Substitutions in a minibinder against the bacterial endoribonuclease YbeY

Target sequence: MEPRRPVEVVWERGDPAEFSVNLEELAARVLDGEGAPRARRLVIVVTDDEAVRALNREFLGIDEPTDVLSFPYEGAEEFPGTEELPWGEIFVALPTVERQAAEYGLPPAKELEHVVVHGILHLCGYDHTAGPEEEARMRAREEHYLGDLGPAHGHRTP

Starting binder sequence: MSERDEYKLGYFVGLINQFLSLSPEEEEALRKTVKEMRTIIPKLRDKVDDEVVRELMEEIEEADDLEEIRELAERLMEELKSQ

Computed backbone of the complex, before any changes:
């Protein structure tokens, strides 16, 4: 029997009980389906717009709004000083997700789940900006985990 | 190295690993990953003590040929392992 995947969800904004979601279980399903390393930790931080914008600027040099940031750390475990980093981190701007859900006419919980799956697929190497075929491939994986997403989800930024 | 620098280094290593795992045919994904590496390199360069690592970072910033960048990335991973 394999141990549970080490998924950590940190809620700096919002309350998991209010959203009625299990992001740990969802993330574990995606990681299993994509064959991600089992012994390495994934950290998902649900936070505010200001925190995400600061990370976007500091790490990516991008002064643009975004709903999710993904930071891959695969391989870092082999180097001095970075041994304890997780396999990856995902930062979610919850107020942005809530506004997007309202815009799309969706429950906030559904939009949050999509944003998390999208971020994990990015950590797994999918890149919807690499052309129509990769966009379709990534969308098919998202729908595999979440069901039919509809046209509103077609304009998510990376 | 501070905790923030540790995460930036880890991110850089993750980007190198992503680059090296892509096939040579995935040119747009390769170029996007190079752009991301080039964004983080200036934020790390003065925090890294190893002169060879700093030189390799500078070479990645300047190279245009993806095969050359792959060779540099492979060498960079080897040098980082020797830290």
């Amino acid at each position: 029997m394999e141990p549970r995947r080490p998924v950590e969800v940190v809620w700096e904004r919002g309350d998991p009980a209010e959203f009625s979601v299990n992001l740990e279980e969802l993330a574990a399903r995606v990681l299993d389906g994509e064959g991600a390393p089992r012994a390495r930790r994934l950290v998902i931080v649900v936070t505010d717009d200001e925190a995400v914008r600061a990370l976007n600027r500091e790490f990516l040099g991008i002064d643009e709004p975004t709903d999710v940031l993904s930071f891959p750390y695969e391989g870092a475990e082999e180097f001095p000083g970075t041994e304890e980093l997780p396999w990856g981190e995902i930062f979610v701007a919850l107020p942005t997700v809530e506004r997007q859900a309202a815009e799309y006419g969706l429950p906030p919980a559904k939009e949050l789940e999509h944003v998390v799956v999208h971020g994990i697929l990015h950590l797994c190497g999918y890149d919807h900006t690499a052309g129509p075929e990769e966009e379709a491939r990534m969308r098919a994986r998202e729908e595999h985990y979440l069901g039919d997403l509809g046209p509103a989800h077609g304009h998510r930024t990376p | 190295m501070s905790e923030r620098d540790e995460y930036k280094l880890g991110y850089f290593v993750g980007l190198i690993n992503q680059f090296l795992s892509l096939s040579p045919e995935e040119e747009e994904a390769l170029r996007k990953t190079v752009k991301e590496m080039r964004t983080i390199i200036p934020k790390l360069r003065d925090k890294v003590d190893d002169e060879v690592v700093r030189e390799l970072m500078e070479e990645i910033e300047e190279a245009d040929d993806l095969e050359e960048i792959r060779e540099l990335a492979e060498r960079l991973m080897e040098e980082l392992k020797s830290q």

The site on YbeY runs from Glu58, Phe59 and Leu60 through Phe71, Pro72 and Tyr73 to a loop carrying Phe79. The 83-residue binder meets it with helices 1, 2 and 4. All structures and binding outcomes here are computed, not measured. Substitutions are always in the binder, and each mutant is compared with the template, the best design up to that point.

1. Is E6F+Y11W a poorer binder than the template? Prediction: yes, a poorer one. Trp11 reaches the same target residues as Tyr11 (Phe59, Leu60, Phe71, Pro72 and Tyr73), while Phe6 keeps Glu6's contact with target Gly81 and Thr82 but loses Leu85. The larger indole may fit less comfortably, though either substitution could be responsible.

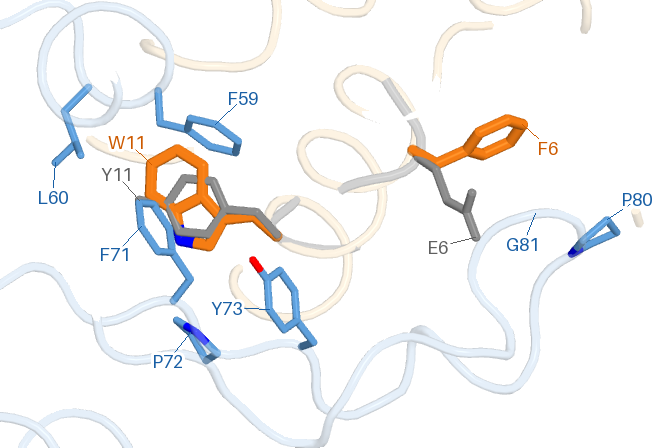
Y11W and E6F near target Phe59, Tyr73 and Gly81, with old side chains gray, new ones orange and target residues blue. The close-ups each come from a single predicted structure, whose polar contacts are dashed; the description keeps to bonds found in a majority of the models.

2. Could you tell me whether R4M+T39V improves affinity? Prediction: yes, affinity improves. Met4 gives up Arg4's salt bridge to target Glu58 and lies against Phe59 instead. In helix 2, Val39 touches target Leu60 as Thr39 does, with a methyl replacing the hydroxyl. Both plausibly suit this hydrophobic patch, and both enter the template.

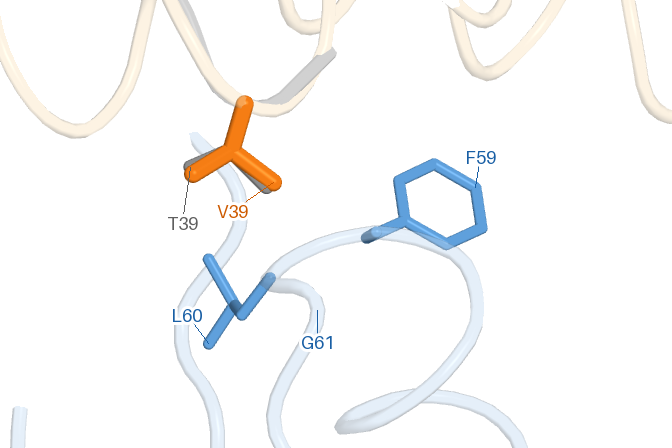
T39V beside target Phe59, Leu60 and Gly61.

3. Were the binder to carry E6K+K8L, how would it fare? Prediction: likely worse than the template. Lys6 only grazes the target loop around Gly81. Leu8 keeps Lys8's contact with target Phe59 but cannot pair with Glu58. Losing that salt bridge is a plausible cost, even though binder Lys43 forms one in its place.

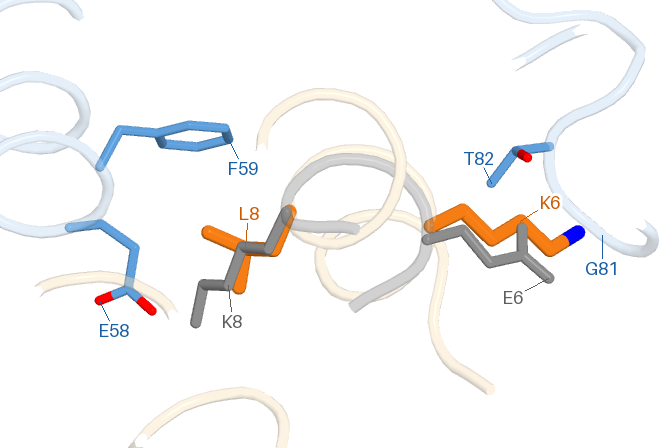
K8L and E6K with target Glu58, Phe59, Gly81 and Thr82.

4. How would you describe the impact of V13M+M77F on binding? Prediction: negative, most likely. Met13 keeps Val13's contact with target Ala76 and Phe79 but loses Gly75, and Phe77 meets Phe79 as Met77 does. Binder Asn17 also loses its hydrogen bond to the backbone of target Glu74. Together, the bulkier side chains may displace this loop.

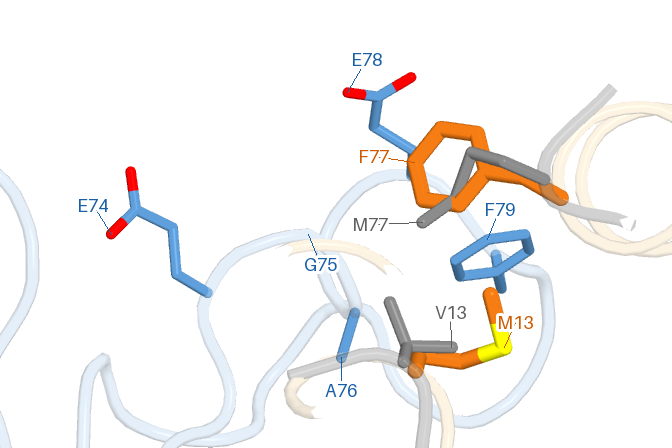
V13M and M77F near target Gly75, Ala76 and Phe79.

5. Is Y7R+K8L+K32D a poorer binder than the template? Prediction: yes, it is poorer. Arg7 gains a salt bridge to target Glu89 and touches Phe91, but loses Tyr7's contact with Leu85. Leu8 and Asp32 forfeit salt bridges to target Glu58 and Asp127, respectively. The new pairing apparently cannot offset these losses, whose separate costs are unknown.

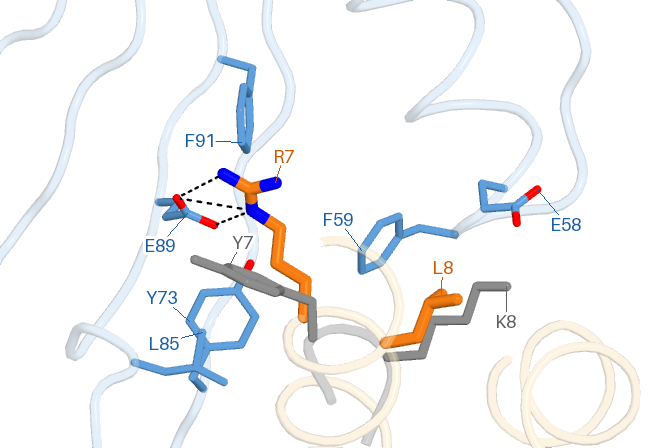
Y7R and K8L among target Glu58, Phe59, Tyr73, Leu85 and Glu89.

6. Does Q18Y+K81F improve affinity for the target? Prediction: no, affinity drops sharply. Tyr18 leaves target Pro72, which Gln18 touches, and merely brushes Gly125. In helix 4, Phe81 sits against target Glu78 but has neither Lys81's salt bridge to it nor its contact with Phe79. A ring is probably a poor partner for that carboxylate, though Tyr18 may share the blame.

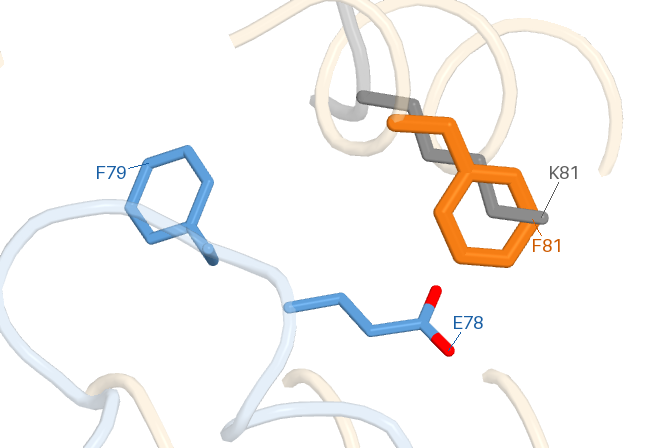
K81F beside target Glu78 and Phe79.

7. With E6L+Q18G, how would the binder fare? Prediction: likely on par with the template. Leu6 adds target Thr82 to Glu6's contact with Gly81, while Gly18 has no side chain to reach Pro72. Either both contacts matter little or their effects cancel. The template stays as it is.

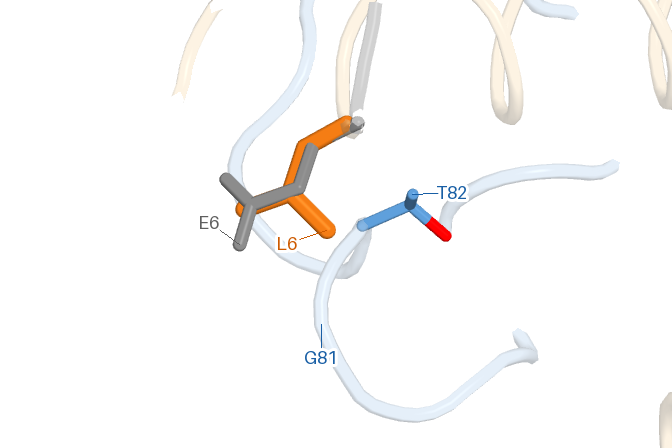
E6L next to target Gly81 and Thr82.

8. What is the impact of Y11R+G14S+Q18R on binding? Prediction: negative, most likely. Arg11 hydrogen-bonds to the backbone of target Pro72 but loses Tyr11's contact with Leu60 and Phe71. Ser14, where glycine hardly reaches the target, bonds to the Pro72 and Glu74 backbone, and Arg18 finds no lasting partner. The added hydrogen bonds seem insufficient to replace a ring among hydrophobic neighbors.

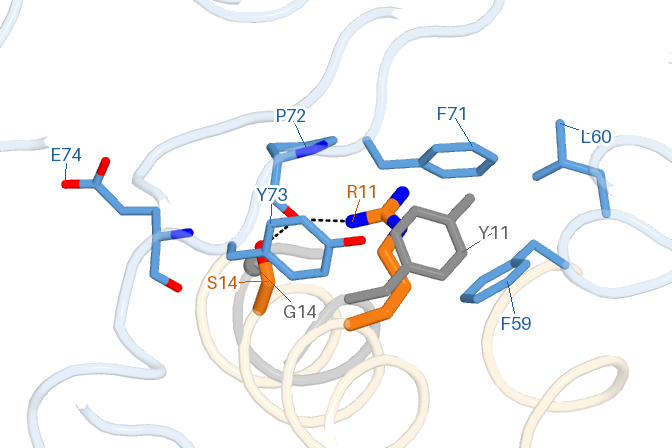
Y11R and G14S with target Phe59, Leu60, Phe71, Pro72 and Glu74.

9. Is Q18M+L80F a poorer binder than the template? Prediction: no, an equivalent one. Met18 keeps target Pro72 and adds Leu123, while Phe80 rests against target Phe79 just as Leu80 does. The extra hydrophobic bulk brings no evident advantage, and neither substitution is kept.

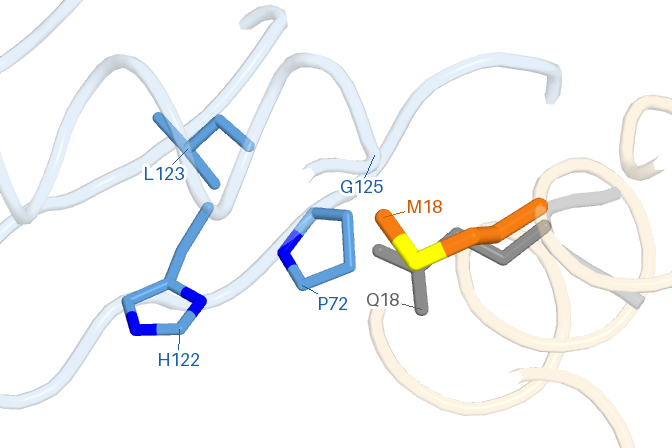
Q18M near target Pro72 and Leu123.

10. Could you tell me whether Y11F+K32D improves affinity? Prediction: no, affinity is steady. Phe11 keeps all of Tyr11's target neighbors, suggesting that the hydroxyl is dispensable. Asp32 trades Lys32's salt bridge for an unfavorable approach to target Asp127, perhaps compensated by a new hydrogen bond to Thr129. The template is unchanged.

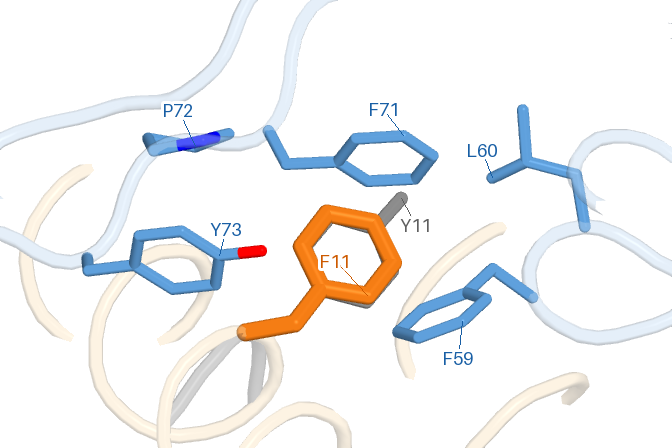
Y11F among target Phe59, Leu60, Phe71, Pro72 and Tyr73.

11. Were the binder to carry Y11F+G14M+M77F, how would it fare? Prediction: likely level with the template. Phe11 again preserves the ring's contacts, Met14 extends to target Pro72 and Tyr73, and Phe77 stays against target Phe79. Binder Lys8 and Val13 lose some contact with target Glu58 and Gly75, respectively, which may offset the added packing. Nothing is carried forward.

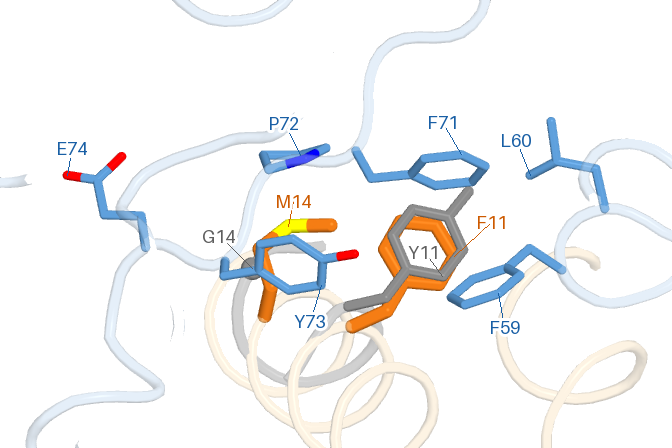
Y11F and G14M near target Phe59, Pro72 and Tyr73.

12. How would you describe the effect of K8I+Y11N on binding? Prediction: strongly negative, most likely. Ile8 keeps target Phe59 but loses the Glu58 salt bridge. Asn11 hydrogen-bonds to the backbone of target Pro72 yet no longer reaches Leu60 or Phe71. A small polar side chain probably leaves this hydrophobic patch underfilled, compounding the lost charge pair.

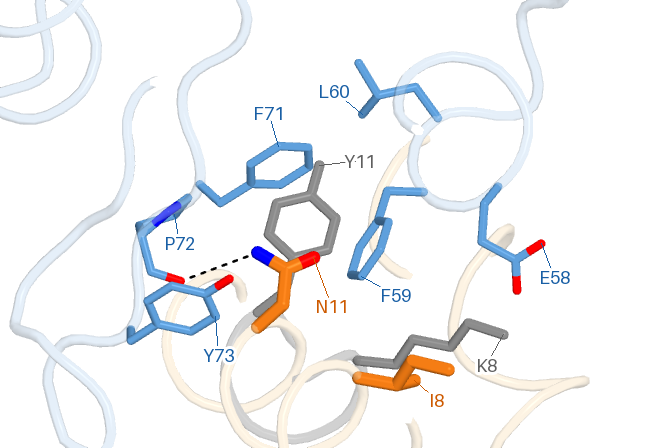
Y11N and K8I with target Glu58, Phe59, Leu60, Phe71 and Pro72.

13. Is Y11F+G14N+N17Q a poorer binder than the template? Prediction: no, it is a better one. Phe11 holds the same neighbors as tyrosine. Asn14 lies against target Pro72 and Tyr73 and hydrogen-bonds to the Glu74 backbone, while Gln17 gives up Asn17's bond to that backbone and touches Gly75. Combining packing with a hydrogen bond at position 14 may explain the gain, though no mutant isolates it. All three join the template.

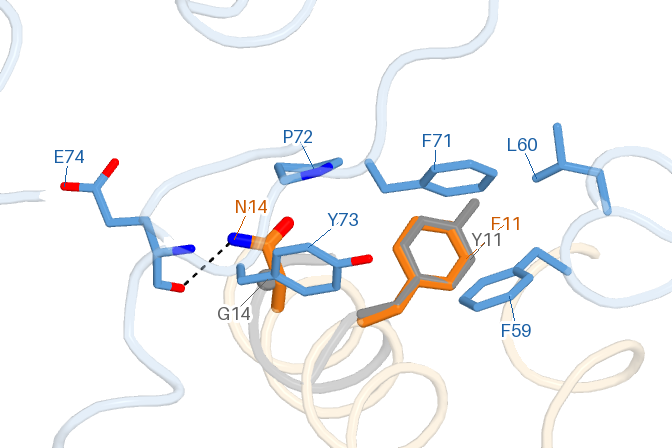
Y11F and G14N near target Phe71, Pro72, Tyr73 and Glu74.

14. Does E6K+V13I+M77L improve affinity for the target? Prediction: yes, affinity improves. Lys6 skims the target's Gly81 loop, as Glu6 does in this template. Ile13 retains target Ala76 and Phe79, and Leu77 retains Phe79. Unchanged partners leave the gain unexplained, although the branched side chains may fit more snugly and lysine may suit an acidic target. All three are carried forward.

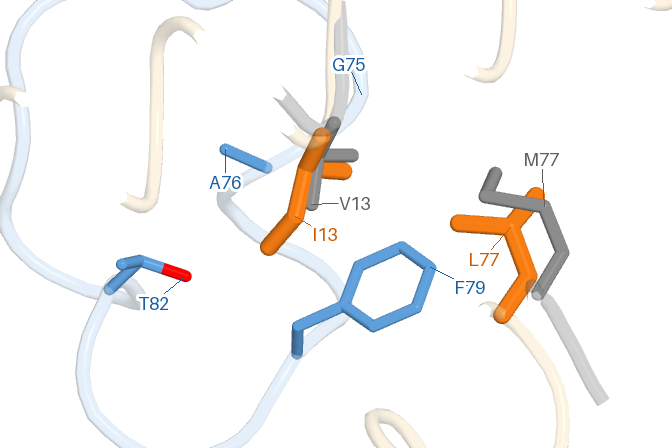
V13I and M77L beside target Ala76 and Phe79.

15. With F11Y+I40V, how would the binder fare? Prediction: likely on par with the template. Restoring the hydroxyl at position 11 leaves its target neighbors unchanged. The shorter Val40 nearly loses Ile40's contact with target Phe59, and binder Lys43 loses its salt bridge to target Glu58, without evident net cost. The template keeps Phe11 and Ile40.

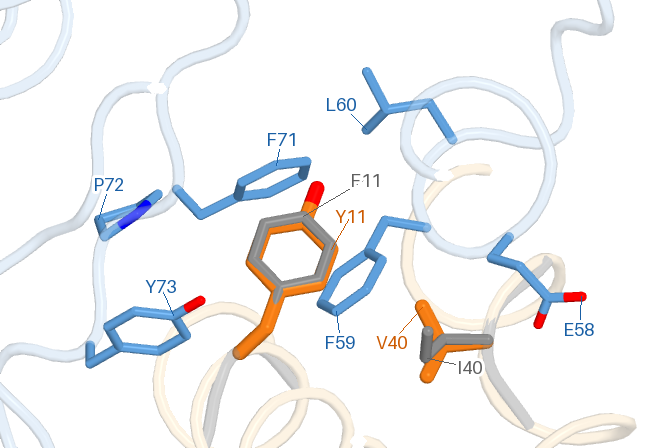
F11Y and I40V near target Phe59, Leu60 and Tyr73.

16. What is the impact of Q18Y+K43E+L77F on binding? Prediction: negative, most likely. Tyr18 makes no stable contact where Gln18 grazes target Pro72, and Phe77 keeps Leu77's contact with target Phe79. Glu43 loses Lys43's salt bridge and scarcely reaches target Glu58. Repulsion between the carboxylates is a reasonable suspect, though the new rings could contribute.

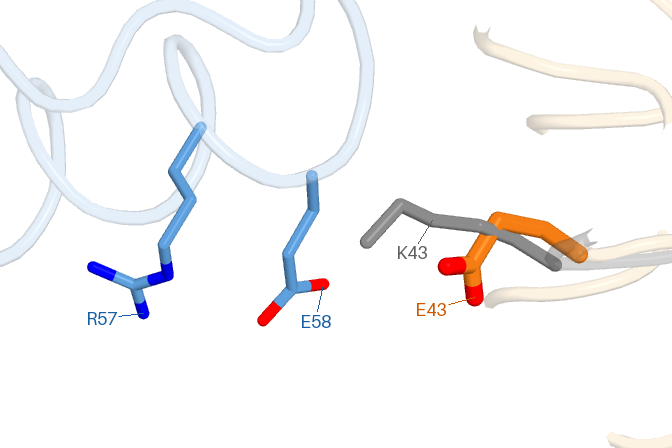
K43E facing target Arg57 and Glu58.

17. Is Q17M+K43R a poorer binder than the template? Prediction: no, an equivalent binder. Met17 touches target Gly75 as Gln17 does. Arg43 stays against target Glu58 but exchanges the salt bridge for hydrogen bonds to the Arg57 and Glu58 backbone, apparently an even trade. Neither is adopted.

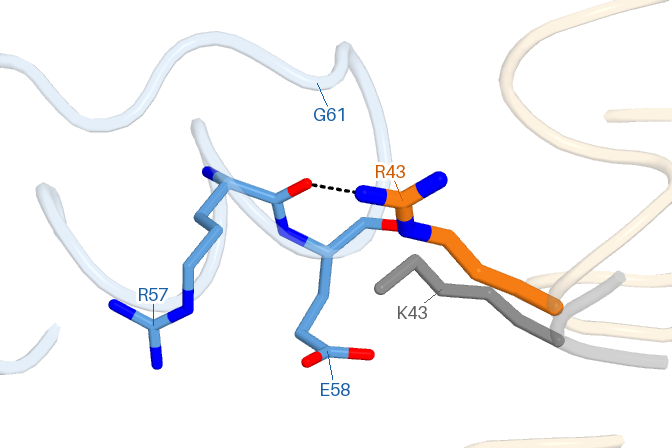
K43R near target Arg57, Glu58 and Gly61.

18. Could you tell me whether G10S+F11P+I40L improves affinity? Prediction: no, affinity drops steeply, and the model cannot place this binder reliably, so its contacts are unknown. In the template, Gly10 lies close to target Tyr73 and Ala76, Phe11 spans the hydrophobic patch, and Ile40 touches target Phe59. Proline removes the ring and probably disrupts helix 1, while serine may crowd the target. Leu40's part cannot be judged.

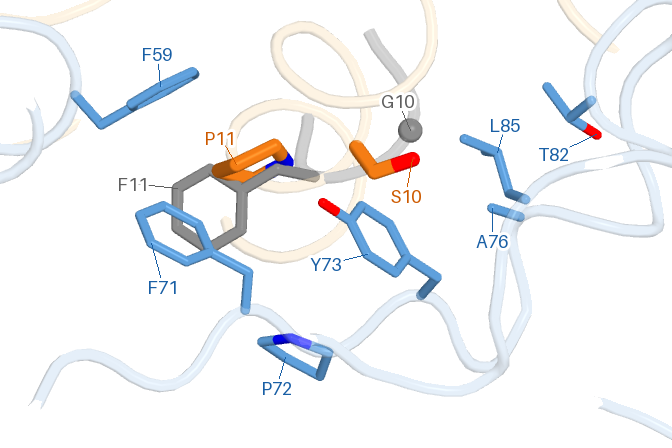
F11P and G10S with target Phe59, Phe71, Pro72, Tyr73 and Ala76.

The best design overall is mutant 14, which carries R4M+E6K+Y11F+V13I+G14N+N17Q+T39V+M77L. It is predicted to bind far better than the starting design, and its interface is modeled with confidence.

Final binder sequence: MSEMDKYKLGFFINLIQQFLSLSPEEEEALRKTVKEMRVIIPKLRDKVDDEVVRELMEEIEEADDLEEIRELAERLLEELKSQ

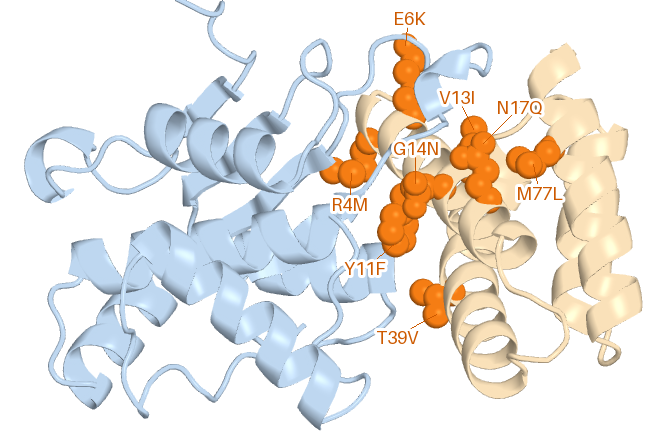
The final complex, with the target pale blue, the binder pale orange and side chains that differ from the start shown as orange spheres.

What does YbeY want from a binder? The predictions favor phenylalanine or tyrosine at binder position 11, among target Phe59, Leu60, Phe71, Pro72 and Tyr73, with Tyr7 alongside against target Tyr73 and Leu85. Hydrophobic Met4, Val39 and Ile40 cover the target's Phe59 and Leu60, while Ile13, Leu77 and Leu80 surround its Phe79. At binder position 14, the favored design uses asparagine, which both packs and hydrogen-bonds to the target backbone.

The predictions also favor positive charge near the target's acidic residues: binder Lys8 and lysine or arginine at 43 by Glu58, and Lys81 by Glu78. Binder Lys32's pairing with target Asp127 appears less essential, and position 6 is fairly permissive.

The computed results argue against tryptophan, arginine, asparagine or proline at binder position 11, aliphatic residues at 8, arginine at 7, tyrosine at 18, glutamate at 43 and phenylalanine at 81. Every mutant combines substitutions, so these preferences are inferences, best supported at positions 8 and 11, where the pattern recurs.